Designing a minibinder for a phosphatase active site

A pocket built to hold phosphate is polar and well hydrated. A protein that covers it must pay for the water it displaces, using only ordinary amino acids. Our target is a phosphotyrosine protein phosphatase I domain-containing protein from Chloroflexota, and our binder is a helical protein of 67 residues. All structures and binding changes described here are computed, and none is confirmed by measurement.

Target sequence: MFSVLFVCTGNQFRSPIAAEVFRNQLMQDGRIHEWKVSSAGTWTSNGRRLPAVALELARSFGLDLSGHLTRMIDTSILEEADLVLVMENGHKESIQVEFPFARKKVFLLSQVLEGEASEIPDPSKAIDDAKNIIREMIDMIHKGINNIYLLAEDK

Starting binder: MTPEENEAFVDEAAEAALRAADMEGAAEELRRAKKRLSGYFFTQLLHRVSDRMPAEQRDELFDLIGA

Co-folded model of the target and the binder:
């Protein structure tokens, strides 16, 4: 069983969507039973349901996140993860400084999927930008998912 | 900015956000600070401000800033 954790700031848009997309691809590939897939935020409230705008955005990509509850990273969540994939360099820096034990397993999502250290911007600024940002993240996951499979096999 | 300069700016931005007239004003101060801080220091700013607020205000701030 290999555990992957997707992390953004609020655990409302980028990380829960990324986790659901990855989980769906695992199901299509017949690999879901080998994985634990989760998401969390660097700064959020625990136990909050997603706002309507986030649910609607996810639904526009065929995703149902109505059961998702927000949670903030802590030692236990990070200890359970074998791989931590973050959206921005600031997320990586924040985790590595606050939770030094996790330094070797935190990577920028784009670096793992594409080999390029680009960031996935916060989609909350404007809804039209949000759709494009999320679409690009989803496409990146689909295109590069085998790189994550290879990391798990090296474990 | 140097780590010392970032830390001083975090202190300044935190006070500005806490002095704001309402939560919308606090959120605006935080959005301004994000443009100047590295992600680590911005996350520290968020924690520093939210830790000094009652739970209801923290929840409102999360809704205003969250993404």
């Amino acid at each position: 069983m290999f555990s992957v954790l997707f992390v953004c700031t609020g655990n409302q848009f980028r990380s829960p969507i990324a986790a659901e997309v990855f989980r769906n691809q695992l199901m299509q590939d017949g690999r879901i039973h080998e994985w634990k897939v989760s998401s969390a935020g660097t700064w959020t409230s625990n136990g909050r349901r997603l706002p309507a705008v986030a649910l609607e955005l996810a639904r526009s990509f065929g995703l149902d996140l109505s059961g998702h509850l927000t949670r903030m990273i802590d030692t236990s969540i990070l200890e359970e993860a074998d791989l931590v994939l973050v959206m921005e360099n600031g997320h990586k820096e924040s985790i590595q400084v606050e939770f030094p034990f996790a330094r070797k397993k935190v990577f920028l999502l784009s670096q793992v999927l594409e080999g390029e250290a680009s960031e996935i911007p916060d989609p909350s600024k404007a809804i039209d930008d949000a759709k494009n940002i999320i679409r690009e993240m989803i496409d990146m996951i689909h295109k590069g998912i085998n790189n994550i499979y290879l990391l798990a096999e090296d474990k | 900015m140097t780590p010392e300069e970032n830390e001083a700016f975090v202190d300044e931005a935190a006070e500005a956000a806490l002095r704001a007239a309402d939560m919308e004003g606090a959120a605006e101060e935080l959005r301004r600070a994000k443009k100047r801080l590295s992600g680590y220091f911005f996350t520290q700013l968020l924690h520093r401000v939210s830790d000094r607020m009652p739970a209801e205000q923290r929840d409102e701030l999360f809704d205003l800033i969250g993404a």

Each candidate is made from the current lead, the best design so far, and is compared with it. Edits always refer to binder residues. The first lead is the starting binder, which the model cannot place on the target with confidence.

Candidate 1. A first look at L46F/L61A/F62W: the set is predicted to hurt binding. It enlarges a side chain in helix 3, and trims one and enlarges its neighbour in helix 4. Neither design has a reliable placement, so we have no contacts with which to explain the loss or divide the blame.

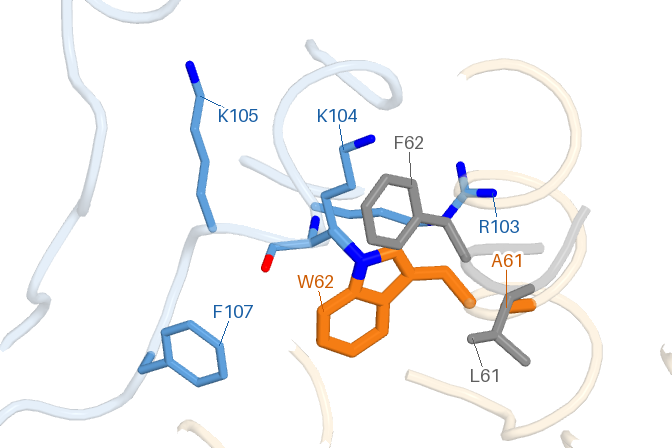
F62W and L61A near target R103, K104, K105 and F107, with the old binder laid onto the new pose (old side chains gray, new ones orange, target residues blue). In every panel, a dashed line is a polar contact in that particular model; the description keeps to bonds found in a majority of the models.

Candidate 2. Y40L appears, by computation, to have little effect on binding. This helix 3 position loses its ring and hydroxyl but stays hydrophobic. The binding mode remains unresolved, and the lead keeps its tyrosine.

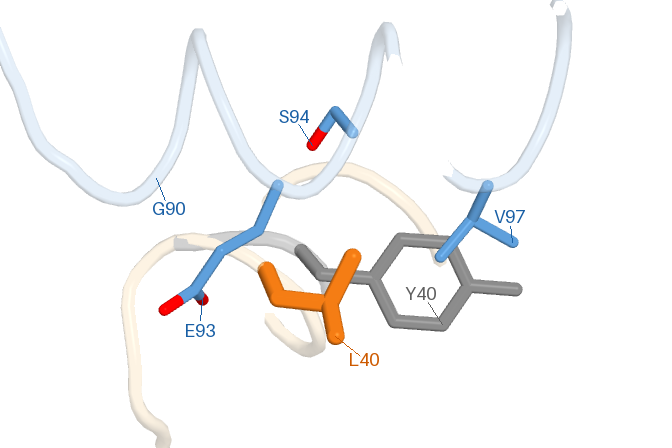
Y40L with target G90, E93, S94 and V97.

Candidate 3. Carrying A67V, the binder is predicted to bind less well than the current lead. Valine puts a branched side chain on the last residue of the C-terminal tail. Extra bulk may be unwelcome there, but without a dependable pose this is only a guess.

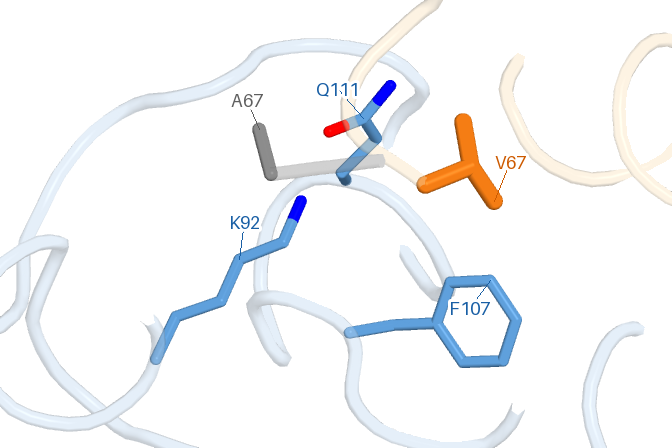
A67V near target K92, F107 and Q111, with the old binder laid onto the new pose.

Candidate 4. For this binder, G39Y is expected to hinder binding. A large ring replaces glycine at the start of helix 3. Glycine allows close approaches and unusual backbone angles, and either could matter, though the placement is too uncertain to say.

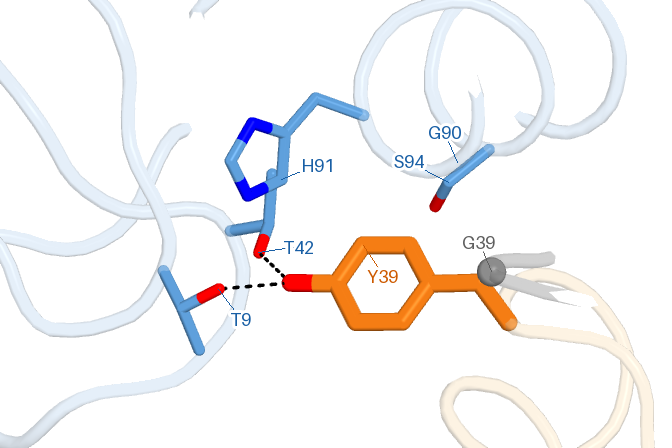
G39Y with target T9, T42, G90, H91 and S94.

Candidate 5. If T43M/D63Y/G66K is made, the model expects the binder to bind worse. The set removes a hydroxyl from helix 3 and a negative charge from helix 4, and adds a long, positively charged side chain to the tail. No trustworthy interface emerges, and the three effects cannot be separated.

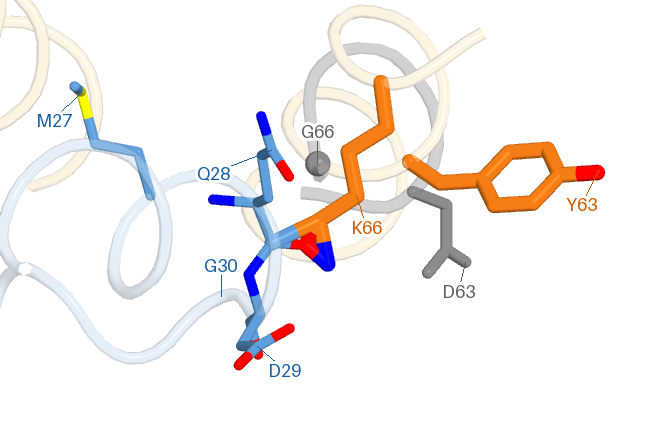
G66K and D63Y near target M27, Q28, D29 and G30, with the old binder laid onto the new pose.

Candidate 6. In this model, S50T appears to leave the binder worse at binding. Threonine keeps the hydroxyl but adds a branching methyl group, which helices generally tolerate less well. Again there are no reliable contacts to consult, and the starting binder remains the lead.

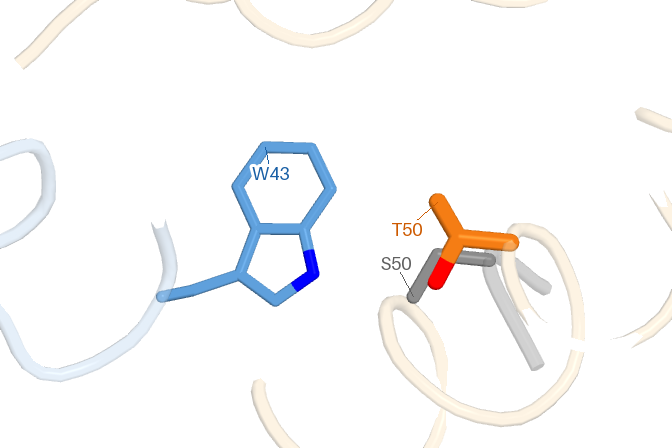
S50T beside target W43.

Candidate 7. A first look at A67G: it is predicted to help binding greatly. The binder now has a well-defined pose. The backbone of G67 hydrogen-bonds to the backbone of target R14, in the phosphate-binding loop, and to the side chains of target R14 and D122.

Compare the residues tried at this last position: valine fares worse than alanine, and glycine far better. We can infer that the tail needs to be slim and flexible to enter the pocket. Its terminal carboxylate may also stand in for phosphate. This candidate becomes the current lead.

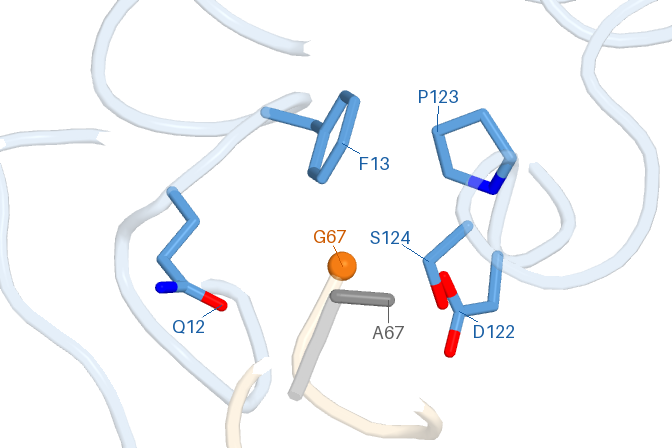
A67G with target Q12, F13, D122, P123 and S124.

Candidate 8. R58M/D59T/I65F appears to improve predicted binding. In helix 4, R58 has no consistent contact, whereas M58 rests against target W43. D59 packs and forms a salt bridge with target R48, and T59 replaces these with a hydrogen bond from its backbone. In the tail, F65 touches target W43 as I65 does, but offers a broader, aromatic face.

Elsewhere, binder L30 joins the packing around the tryptophan while H47 draws away. The tail gains backbone hydrogen bonds from G66 to target D122 and from G67 to target F13. G67 loses its bond to the target R14 side chain, and the Y40 backbone loses one to target E93. Fuller burial of the tryptophan plausibly explains the gain, although no single edit can take the credit. All three go forward in the new lead.

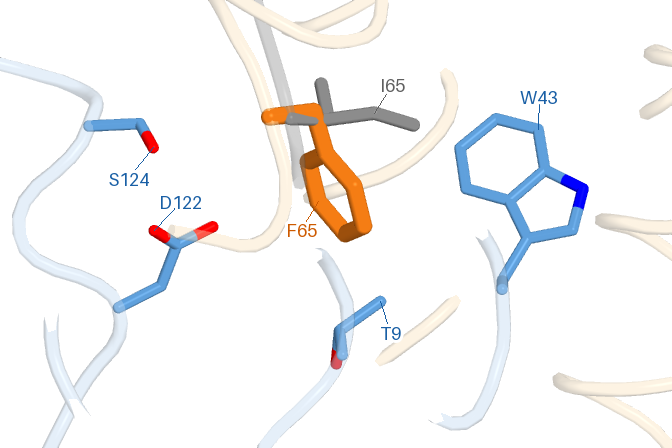
I65F with target T9, W43, D122 and S124.

Candidate 9. Carrying R19G/D51E/F62M, the binder is predicted to be severely impaired relative to the current lead. The model can no longer place it reliably. In the lead, R19 in helix 1 and D51 in helix 3 make no lasting target contact, while F62 lies against target W43, T44 and S45. That makes F62M the natural suspect, but glycine could also destabilize helix 1.

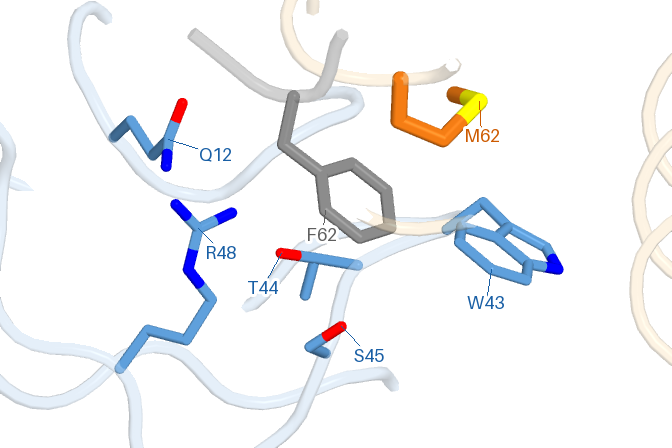
F62M with target Q12, W43, T44, S45 and R48.

Candidate 10. For this binder, G66Y is expected to hinder binding severely. The backbone of G66 hydrogen-bonds to the backbone of target G10 and to the side chains of target R14 and D122. With tyrosine, the defined pose disappears. A backbone held so closely probably leaves no room for a ring, or needs angles that suit glycine best.

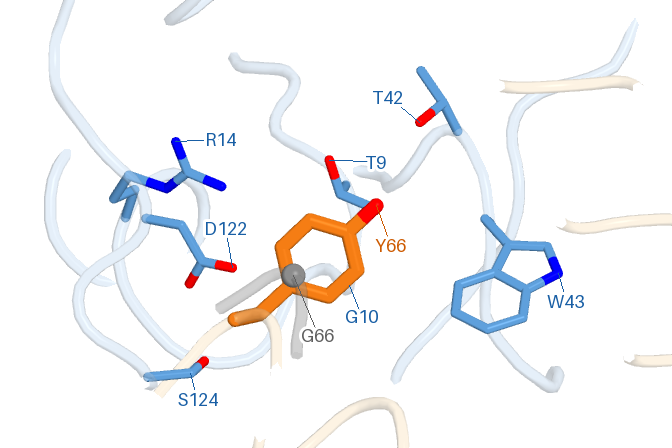
G66Y laid onto the lead's pose, with target T9, G10, R14, T42, W43, D122 and S124.

Candidate 11. If E28F/L64E/G66D is made, the model expects far worse binding. No dependable pose survives. E28F removes the charge behind a salt bridge from helix 2 to target K125. L64E puts a charge where leucine only grazes target S124. G66D might seem suited to a phosphate pocket, but it adds a side chain to the closely held tail and may bring like charges together near target D122. The result fits a need for glycine at 66 without isolating it.

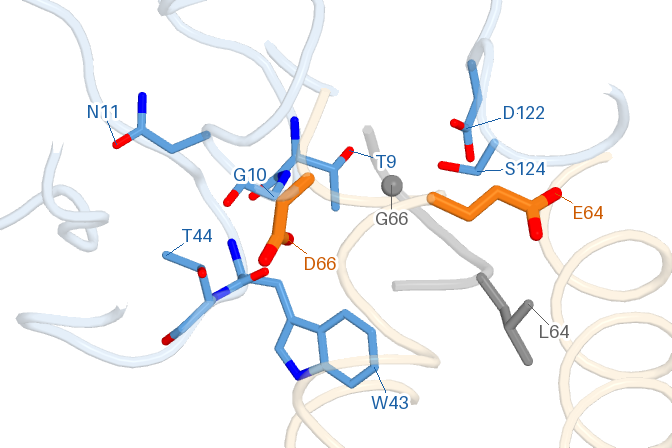
G66D and L64E laid onto the lead's pose, with target T9, G10, N11, W43, T44, D122 and S124.

Candidate 12. In this model, F62M alone appears to leave the binder far worse at binding. The pose becomes uncertain, so this edit would be enough to account for candidate 9. Methionine is hydrophobic too, but its flexible chain presumably cannot replace a flat, rigid ring against target W43, T44 and S45.

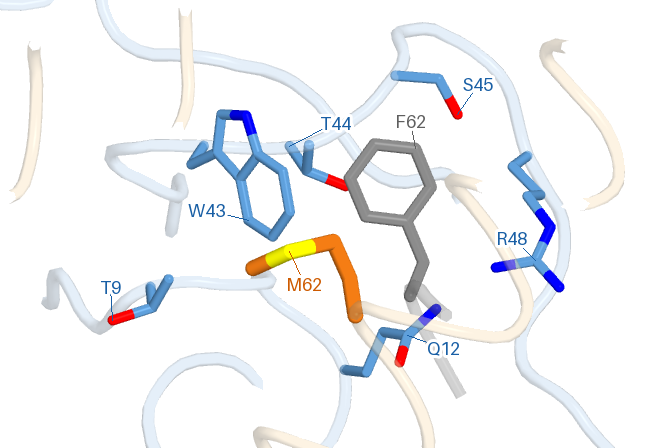
F62M laid onto the lead's pose, with target T9, Q12, W43, T44, S45 and R48.

Candidate 13. A first look at A55E: it is predicted to hurt binding badly. Neither alanine nor glutamate at this helix 4 position makes steady contact with the target, yet the interface shifts. Binder Y40 gains packing against target S94, and H47 reaches target W43 and the backbone of T42. Meanwhile helix 2 loses the contacts of E28 and R31 with target K125, and of L30 with target W43. Losing that support may matter, but the contacts do not explain how the edit causes it.

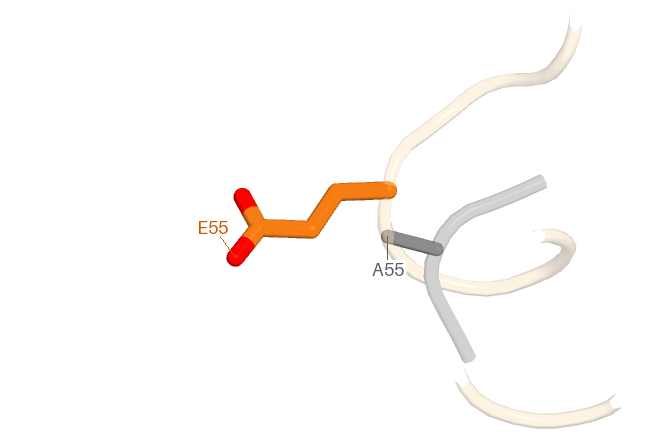
A55E, with no target residue close enough to be drawn.

Candidate 14. F62Y/F65V/G66A appears to impair predicted binding severely. The binder again has no settled placement. Each edit looks conservative, yet each alters a residue in contact with the target. Y62 adds a hydroxyl to the ring beside target W43, T44 and S45, V65 offers less surface to the tryptophan, and A66 adds a methyl group where the backbone bonds to the pocket. Any of them could be responsible.

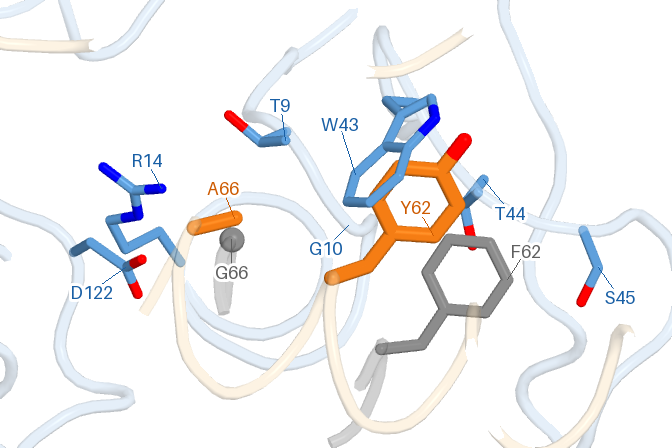
F62Y and G66A laid onto the lead's pose, with target T9, G10, R14, W43, T44, S45 and D122.

Candidate 15. Carrying R31H, the binder is essentially unchanged in predicted binding. Histidine in helix 2 lies against target K125, as arginine does. The salt bridge from binder E28 to that lysine is lost, and binder K35 brings a like charge close to it. This edge of the interface seems to tolerate some rearrangement. The lead keeps R31.

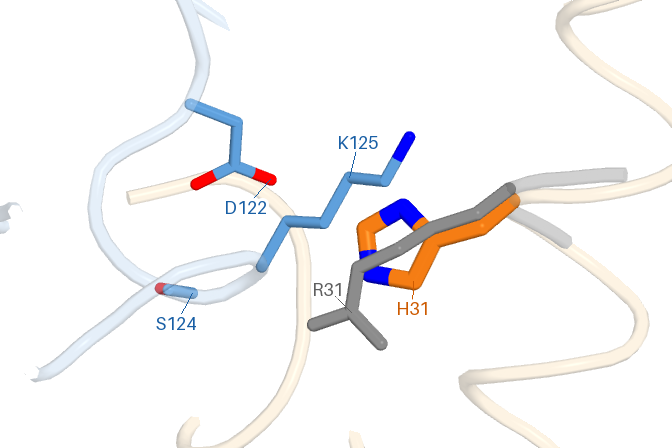
R31H with target D122, S124 and K125.

Candidate 16. For this binder, H47Y is expected to help binding. H47, in helix 3, only brushes target T42, W43 and M72. Y47 packs against target W43, M72 and E98 and hydrogen-bonds to E98, while binder S38 gains a hydrogen bond to target E93. Tyrosine probably suits this spot because its ring covers nonpolar surface and its hydroxyl reaches the carboxylate beyond. The edit is carried forward.

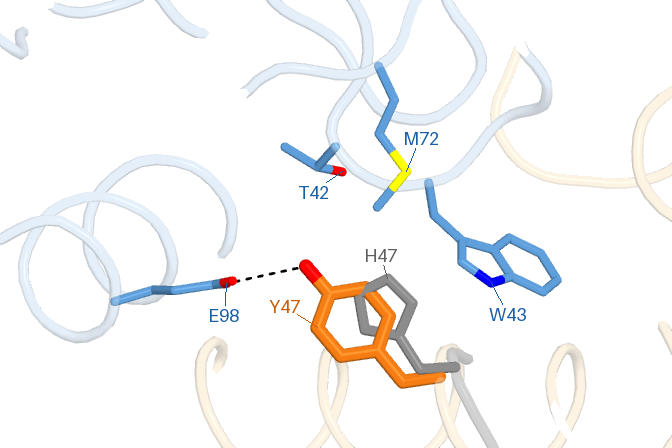
H47Y with target T42, W43, M72 and E98.

The best design overall is candidate 16, which carries H47Y/R58M/D59T/I65F/A67G. It has a confidently modelled interface and is predicted to bind far better than the starting binder.

Final binder: MTPEENEAFVDEAAEAALRAADMEGAAEELRRAKKRLSGYFFTQLLYRVSDRMPAEQMTELFDLFGG

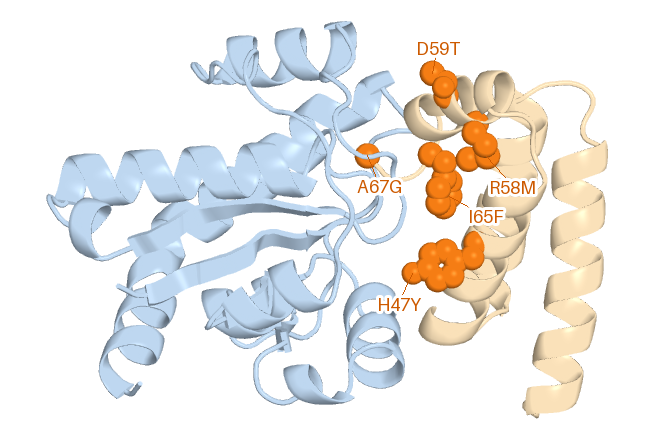
The whole final complex, with the target in pale blue, the binder in pale orange and the side chains that differ from the start as orange spheres.

What does this target want from a binder? First, the predictions favor a slim C-terminal tail. Binder G66 and G67 use their backbone to hydrogen-bond with target G10, F13, R14, D122 and S124, and glycine is the preferred residue among those tried at both positions.

Second, they favor enclosing target W43. Binder L30, L46, M58, L61, F62 and F65 supply hydrophobic surface, and S50 adds a small hydrogen-bonding side chain. Position 62 does best with phenylalanine, and position 47 with a tyrosine that also reaches target E98.

Third, the modelled interface has a rim of complementary polar contacts. Binder E28, K34 and D63 form salt bridges with target K125, E88 and R48, respectively. Binder S38 and the G39 backbone bond to target E93, and binder T43 bonds to target S94. These contacts are less directly tested, and the E28 bridge can be lost with little predicted cost.

The predictions argue against adding side chains to the last two residues, exchanging the ring at 62 for a flexible chain, or placing glutamate at 55, even though that position makes no steady contact with the target.